Q: What is the starting design, and how does it sit on its target?

A: It is a 71-residue minibinder against cinnamoyl-CoA reductase from Caryophyllales, possibly just one domain of the enzyme. All structures and outcomes here are computed, with each predicted complex judged at its interface, and none is measured.

Target sequence: MILNLINGAETYLNAVLPLVHIHDVAEAHIRAFEIPSAHGRYCLVESVVHHSEIVKVLHKLYPTLQLPNKCADDRALAETYQVSKTRAQSLGIDYIPLEVNLTDTVENLKEKKFFIAFKT

Starting binder: SREAAKAIVLADIREYAEEARENGEEAPTVASITVRRRPDGHLIISVQFENSFAVLFILDPDEFAEALRSQ

Predicted starting complex, target first:
Amino acid sequence: MILNLINGAETYLNAVLPLVHIHDVAEAHIRAFEIPSAHGRYCLVESVVHHSEIVKVLHKLYPTLQLPNKCADDRALAETYQVSKTRAQSLGIDYIPLEVNLTDTVENLKEKKFFIAFKT
Amino acid sequence: SREAAKAIVLADIREYAEEARENGEEAPTVASITVRRRPDGHLIISVQFENSFAVLFILDPDEFAEALRSQ
Repeated sequence: MILNLINGAETYLNAVLPLVHIHDVAEAHIRAFEIPSAHGRYCLVESVVHHSEIVKVLHKLYPTLQLPNKCADDRALAETYQVSKTRAQSLGIDYIPLEVNLTDTVENLKEKKFFIAFKT
Repeated sequence: SREAAKAIVLADIREYAEEARENGEEAPTVASITVRRRPDGHLIISVQFENSFAVLFILDPDEFAEALRSQ
């Protein structure tokens, strides 16, 4: 959960997270309704990112966020994997990029008044 | 039924979660499941994972009935 990275935590998990913008999911649902030939399973993933990469992107977007600066364990970082975009492309999905997804997430958390830790 | 559709999808997702744990990945938490019917009778089942990704399943009535019989 992204809030766990921006609420003052000291460490990030050694884990990989597949991500997609909620608007892309909504669009895919509409397209699945409108395209009679659409059938089967569609995995909707824009990118697969390690928590360390999420932290790096958040730091770039919000330099004043208090972000974890080390991994929760000493093991090698978990490896990312690929998810095919071919099925989603058959629905006409043009994925919203990760930076926009993360910005929208942070702004939504601010709007809903969740606690967000900033540097002093 | 809507609840039957959710049960079938959750069973499929449980298999995915087991594979994720075997690969050292964090198992995803389901935030919501929605079910809609297309005019041709197919079910569109959408699974949203909390702060992560989503999966759509589009099943025709025969596939859905077969899945129910395997319970």

The binder's third strand runs along the target, with backbone hydrogen bonds from binder S52, A54, L56 and I58 to target V20, L44, Y42 and G40, respectively. Binder I44 and S46, on the second strand, lie against the target helix carrying H29, A32 and F33. Binder R38 hydrogen-bonds to the backbone at that helix's end, and binder D12 forms a salt bridge with target R41. This design is the first baseline.

Q: Binder A54, in the third strand, rests its methyl against target V25 and L44. What does A54G do?

A: The modelled interface improves, and this candidate becomes the baseline. Glycine gives up the side-chain contacts but keeps the backbone bond to target L44. Binder D12, Y16 and E25 gain contacts with target R41, P18 and A15, while some third-strand packing is lost. Space here may be so tight that the binder settles better without the methyl.

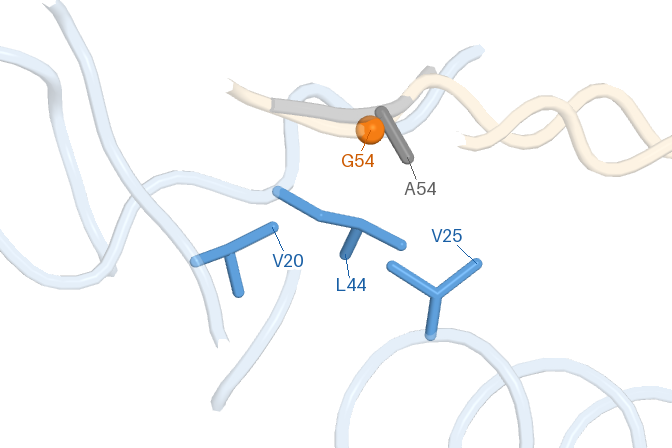
A54G beside target V20, V25 and L44, with the old side chain in gray, the new one in orange and target residues in blue. Here and below, any dashes link polar atoms that lie close in one sampled model; some don't hold up in repeat predictions, and the text doesn't count them.

Q: Binder I44, in the second strand, lies against target H29, A32 and F33. How does I44R fare?

A: It is predicted to bind far worse. The candidate cannot be placed reliably on the target, so there are no new contacts to read. A long, charged side chain is probably a poor fit for this largely nonpolar patch.

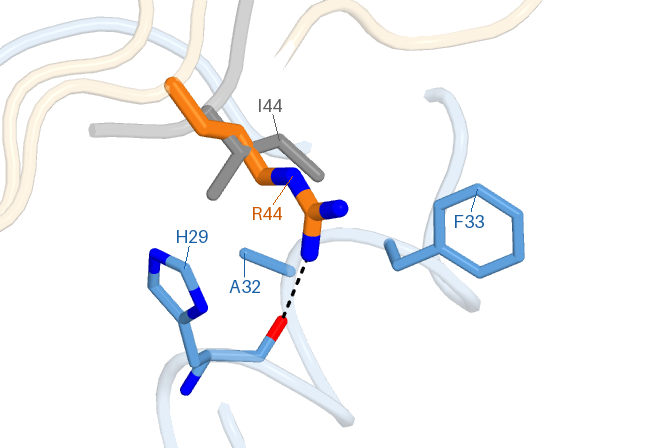
I44R with target H29, A32 and F33.

Q: Next is R38Y+Q48W+G54M+I58S. Binder R38 bonds to the backbone of target A32, I35, P36 and A38, Q48 touches target I22, and G54 pairs with target L44. Binder I58 nestles among target A32, A38, H39 and Y42. What happens?

A: The modelled interface deteriorates sharply, and the binder adopts a different pose. Its Y38, M54 and S58 find no lasting partners, while W48 meets target R41. Lost hydrogen bonds, crowding and lost nonpolar bulk could all contribute, but these edits cannot be separated.

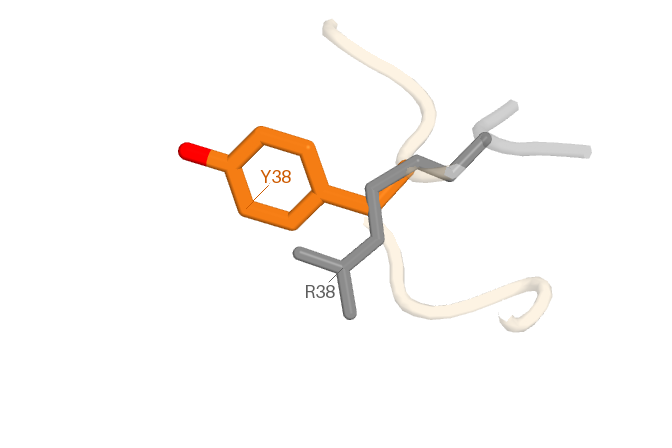
R38Y, with the old binder overlaid on the new pose and no target residue near enough to draw.

Q: Binder V55, in the third strand, only grazes target Y42. What about V55M?

A: This candidate is predicted to bind worse. Methionine reaches target R41, and binder F53 regains target C43, but the packing from binder D12, Y16 and E25 disappears. The extra reach apparently does not pay in this setting.

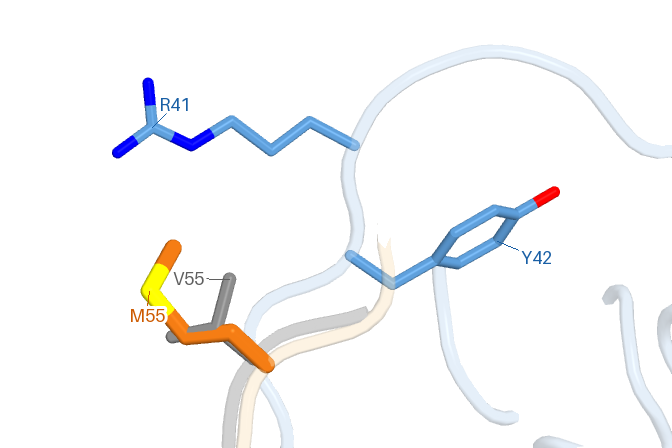
V55M with target R41 and Y42.

Q: Binder E50 sits in a loop, in faint contact with target M1. What comes of E50V?

A: It is predicted to destabilize the complex. Valine has no consistent partner, and although binder L56 picks up target H29, the same packing from D12, Y16 and E25 goes. An exposed loop may suit glutamate better than a branched, nonpolar residue.

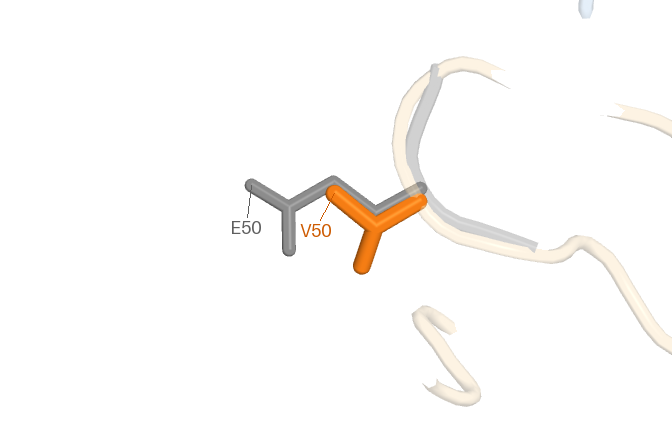
E50V, with no target residue close enough to show.

Q: Consider H42D+S46T+V55M+F57Y. Binder H42 skims target H39, S46 hydrogen-bonds to target H29, V55 grazes target Y42, and F57 leans on target R41. How does the set do?

A: It is predicted to stabilize the complex, and all four edits enter the baseline. Binder M55 now spans target R41, Y42 and C43, while D42, T46 and Y57 keep their predecessors' partners. Binder D60 gains target H39. No single edit can take the credit, and since V55M alone does worse, its surroundings seem to matter. The packing from binder D12, Y16 and E25 vanishes here too, so that loss alone cannot account for the two preceding setbacks.

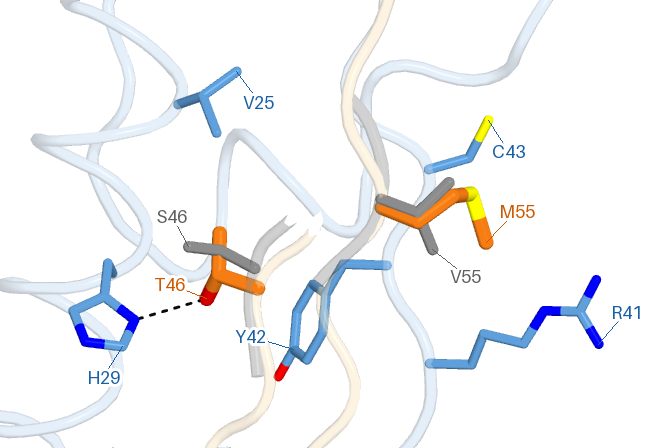
V55M and S46T with target V25, H29, R41, Y42 and C43.

Q: With binder M55 lying across target R41, Y42 and C43, what does M55F do?

A: The modelled interface holds about level, so methionine stays. The ring keeps target R41 and C43 but not Y42. Binder E50 gains target M1, while F53 loses a backbone bond to target P18. Either large nonpolar side chain seems able to cover this surface.

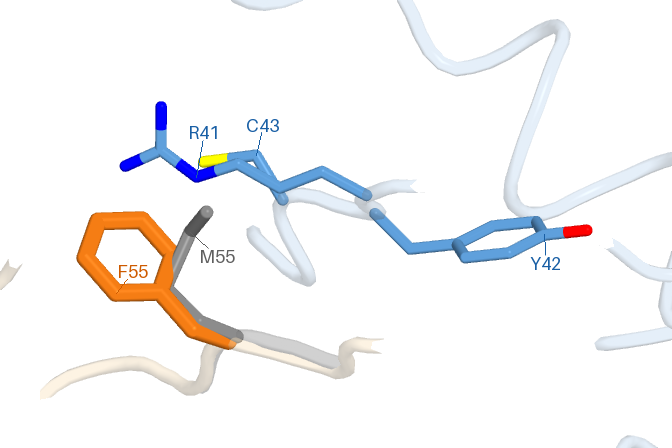
M55F with target R41, Y42 and C43.

Q: Binder R37, in the first strand, brushes target F33. And R37Q?

A: Predicted binding is essentially unchanged, and the edit is not kept. Glutamine is just as marginal to the interface, which suggests the charge here matters little.

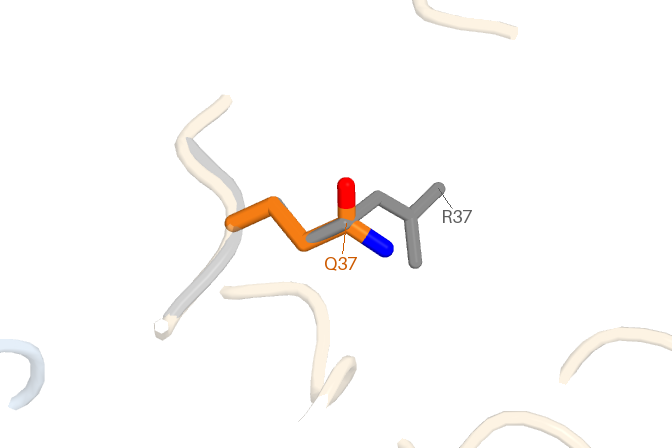
R37Q, with no target residue within drawing range.

Q: Binder T34, on the same strand, rests against target H29. How does T34N turn out?

A: The complex is predicted to be about as stable, and the baseline stands. Asparagine hardly reaches target H29, and binder L56 and E63 lose packing against target A28 and H39. These contacts appear to be individually dispensable.

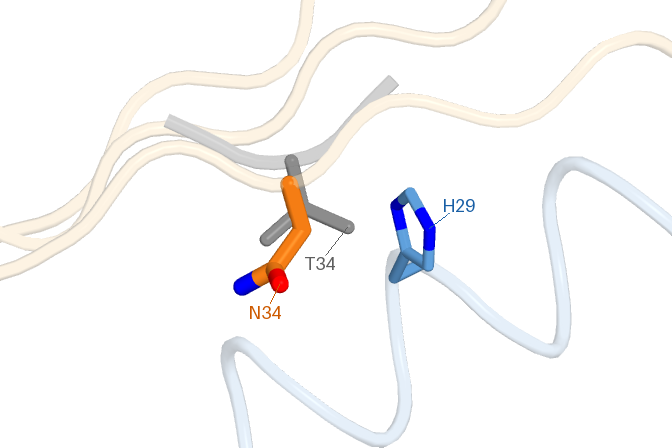
T34N with target H29.

Q: Binder I44 still sits against target H29, A32 and F33. What does I44R do on the current baseline?

A: The modelled interface deteriorates greatly. This time arginine is seen touching the same target residues, while binder R36 loses target F33 and binder I58 loses target Y42. Touching is evidently not the same as fitting: the likely costs are a partly buried charge and disturbed neighbors.

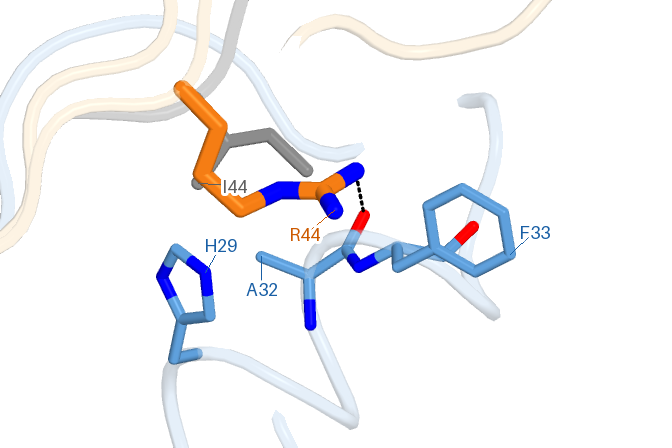
I44R on this baseline, with target H29, A32 and F33.

Q: Binder F53, in the third strand, contacts target P18 and V45 and has a backbone bond to P18. What about F53L?

A: It is predicted to bind about equally well and is not carried forward. Leucine preserves those interactions, and binder N51 gains target I2. The site seems to need nonpolar bulk without requiring a ring.

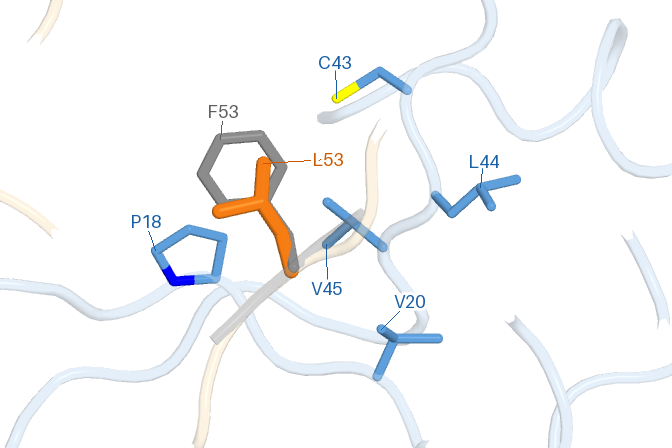
F53L with target P18, V20, C43, L44 and V45.

Q: Binder L59, further along that strand, has only glancing contact with target H39. What follows from L59M?

A: The candidate is predicted to bind worse. Methionine stays equally peripheral, and binder D60 loses target H39. So small a shift in contacts does not clearly explain the result.

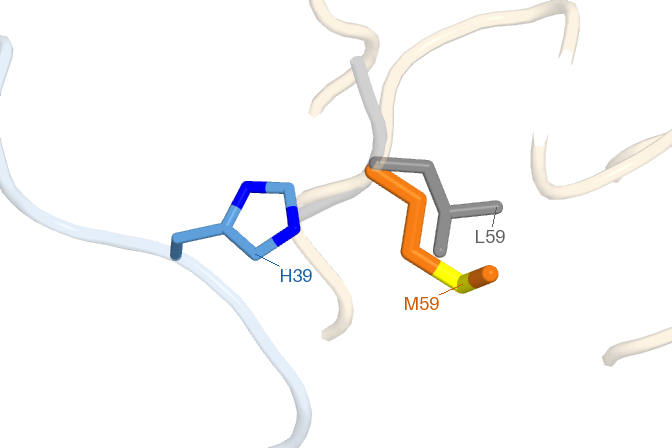
L59M with target H39.

Q: Binder G54 meets target L44 through its backbone alone. What does G54I do?

A: It is predicted to destabilize the complex severely. Isoleucine keeps the backbone bond and contacts target V25 and L44, and binder L56 also gains L44. However, binder T34 and I44 lose target H29, and binder R36 loses target F33. The bulk probably wedges the sheet away from the target helix, which fits glycine also outperforming alanine.

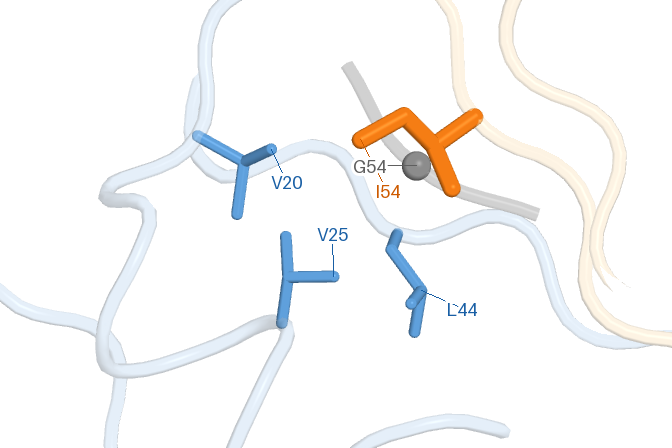
G54I with target V20, V25 and L44.

Q: Now take R36E+F53W+L56I+L59M. Binder R36 touches target F33, F53 covers target P18 and V45, L56 sits among target A28, A32 and Y42, and L59 skims target H39. What is the result?

A: The modelled interface is roughly as good as before, and the baseline stays. Binder E36 adds a hydrogen bond to target H29, and E26 gains one to target H51. Binder W53 reaches target C43 but loses the backbone bond to P18, and I56 trades target A32 for L44. Binder M59 remains peripheral, and T34 and M55 lose some packing. Gains and losses may cancel.

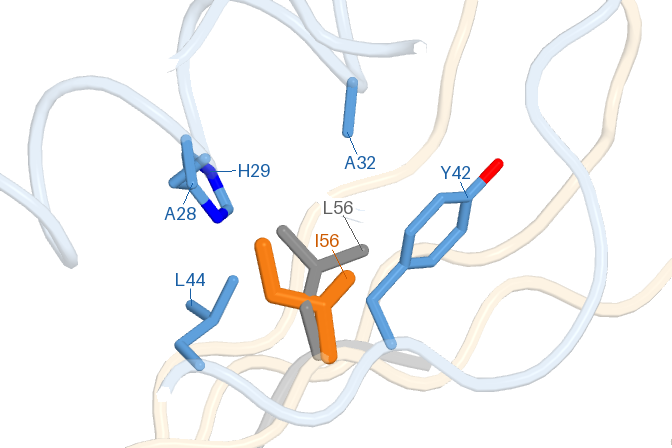
L56I with target A28, H29, A32, Y42 and L44.

Q: What about R38W+Q48Y+M55E+Y57N? Binder R38 holds the end of the target helix, Q48 touches target I22, and both M55 and Y57 lie against target R41.

A: The set is predicted to bind worse, in a changed pose. Binder W38, E55 and N57 make no persistent contact, and Y48 ends up on target R41. Although glutamate could in principle pair with that arginine, no such bridge appears. Losing R38's bonds and the third strand's packing are both plausible causes, though neither is isolated.

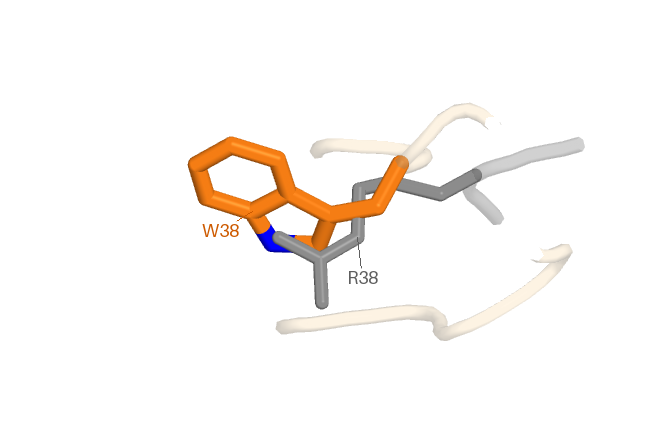
R38W, with the old binder superimposed on the new pose and no target residue near enough to draw.

Q: Binder N51, in the loop before the third strand, lightly touches target M1, L17, L19 and T105. How does N51G fare?

A: The modelled interface improves, making this the baseline. Glycine stays only loosely near target L17 and L19. Elsewhere, binder D12 and E25 regain packing with target R41 and A15, and binder D42 hydrogen-bonds to target H39, which D60 leaves. Glycine may let the turn relax so that the binder seats better.

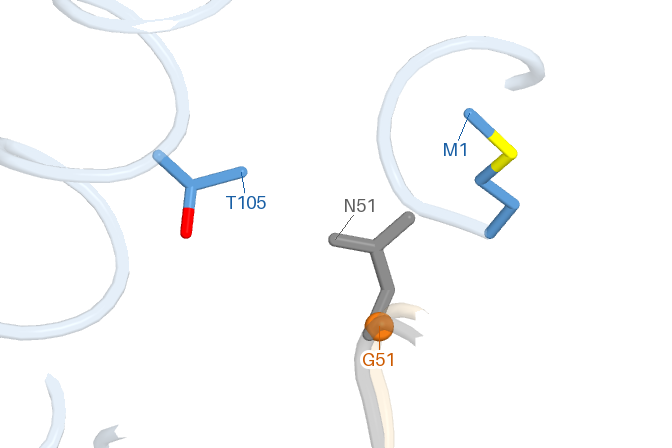
N51G with target M1 and T105.

Q: Then there is Q48E+F53K+L56F+I58L. Binder Q48 touches target I22, F53 covers target P18 and V45, and L56 and I58 fill the space around target A32 and Y42. What happens?

A: Predicted binding is much worse, and no trustworthy placement emerges. The set brings charges to nonpolar contacts and reshapes closely fitted side chains, and any of these changes could be responsible.

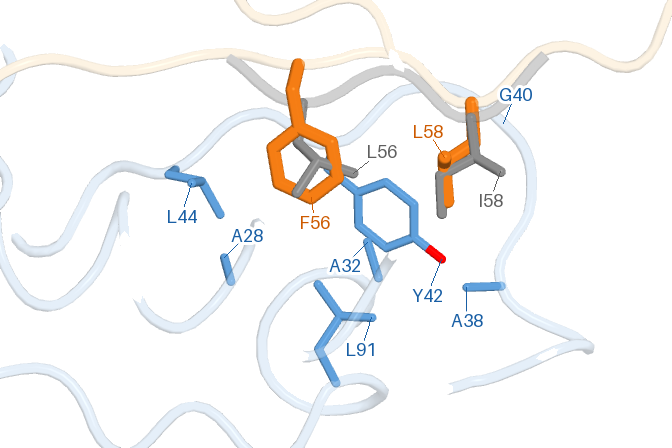
L56F and I58L with target A28, A32, A38, G40, Y42, L44 and L91.

Q: Which design is best overall?

A: The one carrying H42D+S46T+N51G+A54G+V55M+F57Y. It is predicted to bind far better than the starting design, and its interface is modelled with confidence.

Final binder: SREAAKAIVLADIREYAEEARENGEEAPTVASITVRRRPDGDLIITVQFEGSFGMLYILDPDEFAEALRSQ

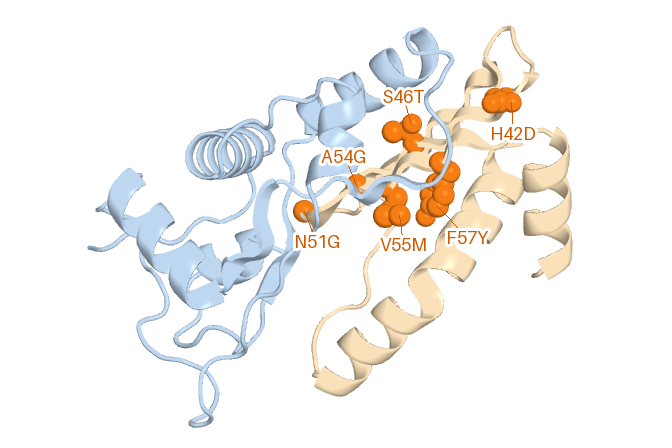
The final complex, with the target in pale blue, the binder in pale orange and side chains that differ from the start as orange spheres.

Q: What does this target want from a binder?

A: The predictions favor a strand that pairs its backbone with target P18, V20, G40, Y42 and L44. Along that binder strand, they favor glycine at 54, a sizable nonpolar residue such as phenylalanine or leucine at 53, and glycine in the preceding turn at 51. Methionine or phenylalanine suits 55 once D42, T46 and Y57 are present.

Against the target helix, they favor nonpolar isoleucine at binder 44. The best design also keeps nonpolar L56 and I58, R38 bonded to the helix's end, T46 bonded to target H29, and D12 and Y57 on target R41, though none of these is tested alone. Binder 34 and 37 each tolerate a polar swap.

The predictions argue against arginine at 44, bulk at 54 and, less strongly, valine at 50 or methionine alone at 59. They also disfavor the sets that replace R38 or I58 along with other contact residues. Added contacts appear to help only when the rest of the binder stays seated.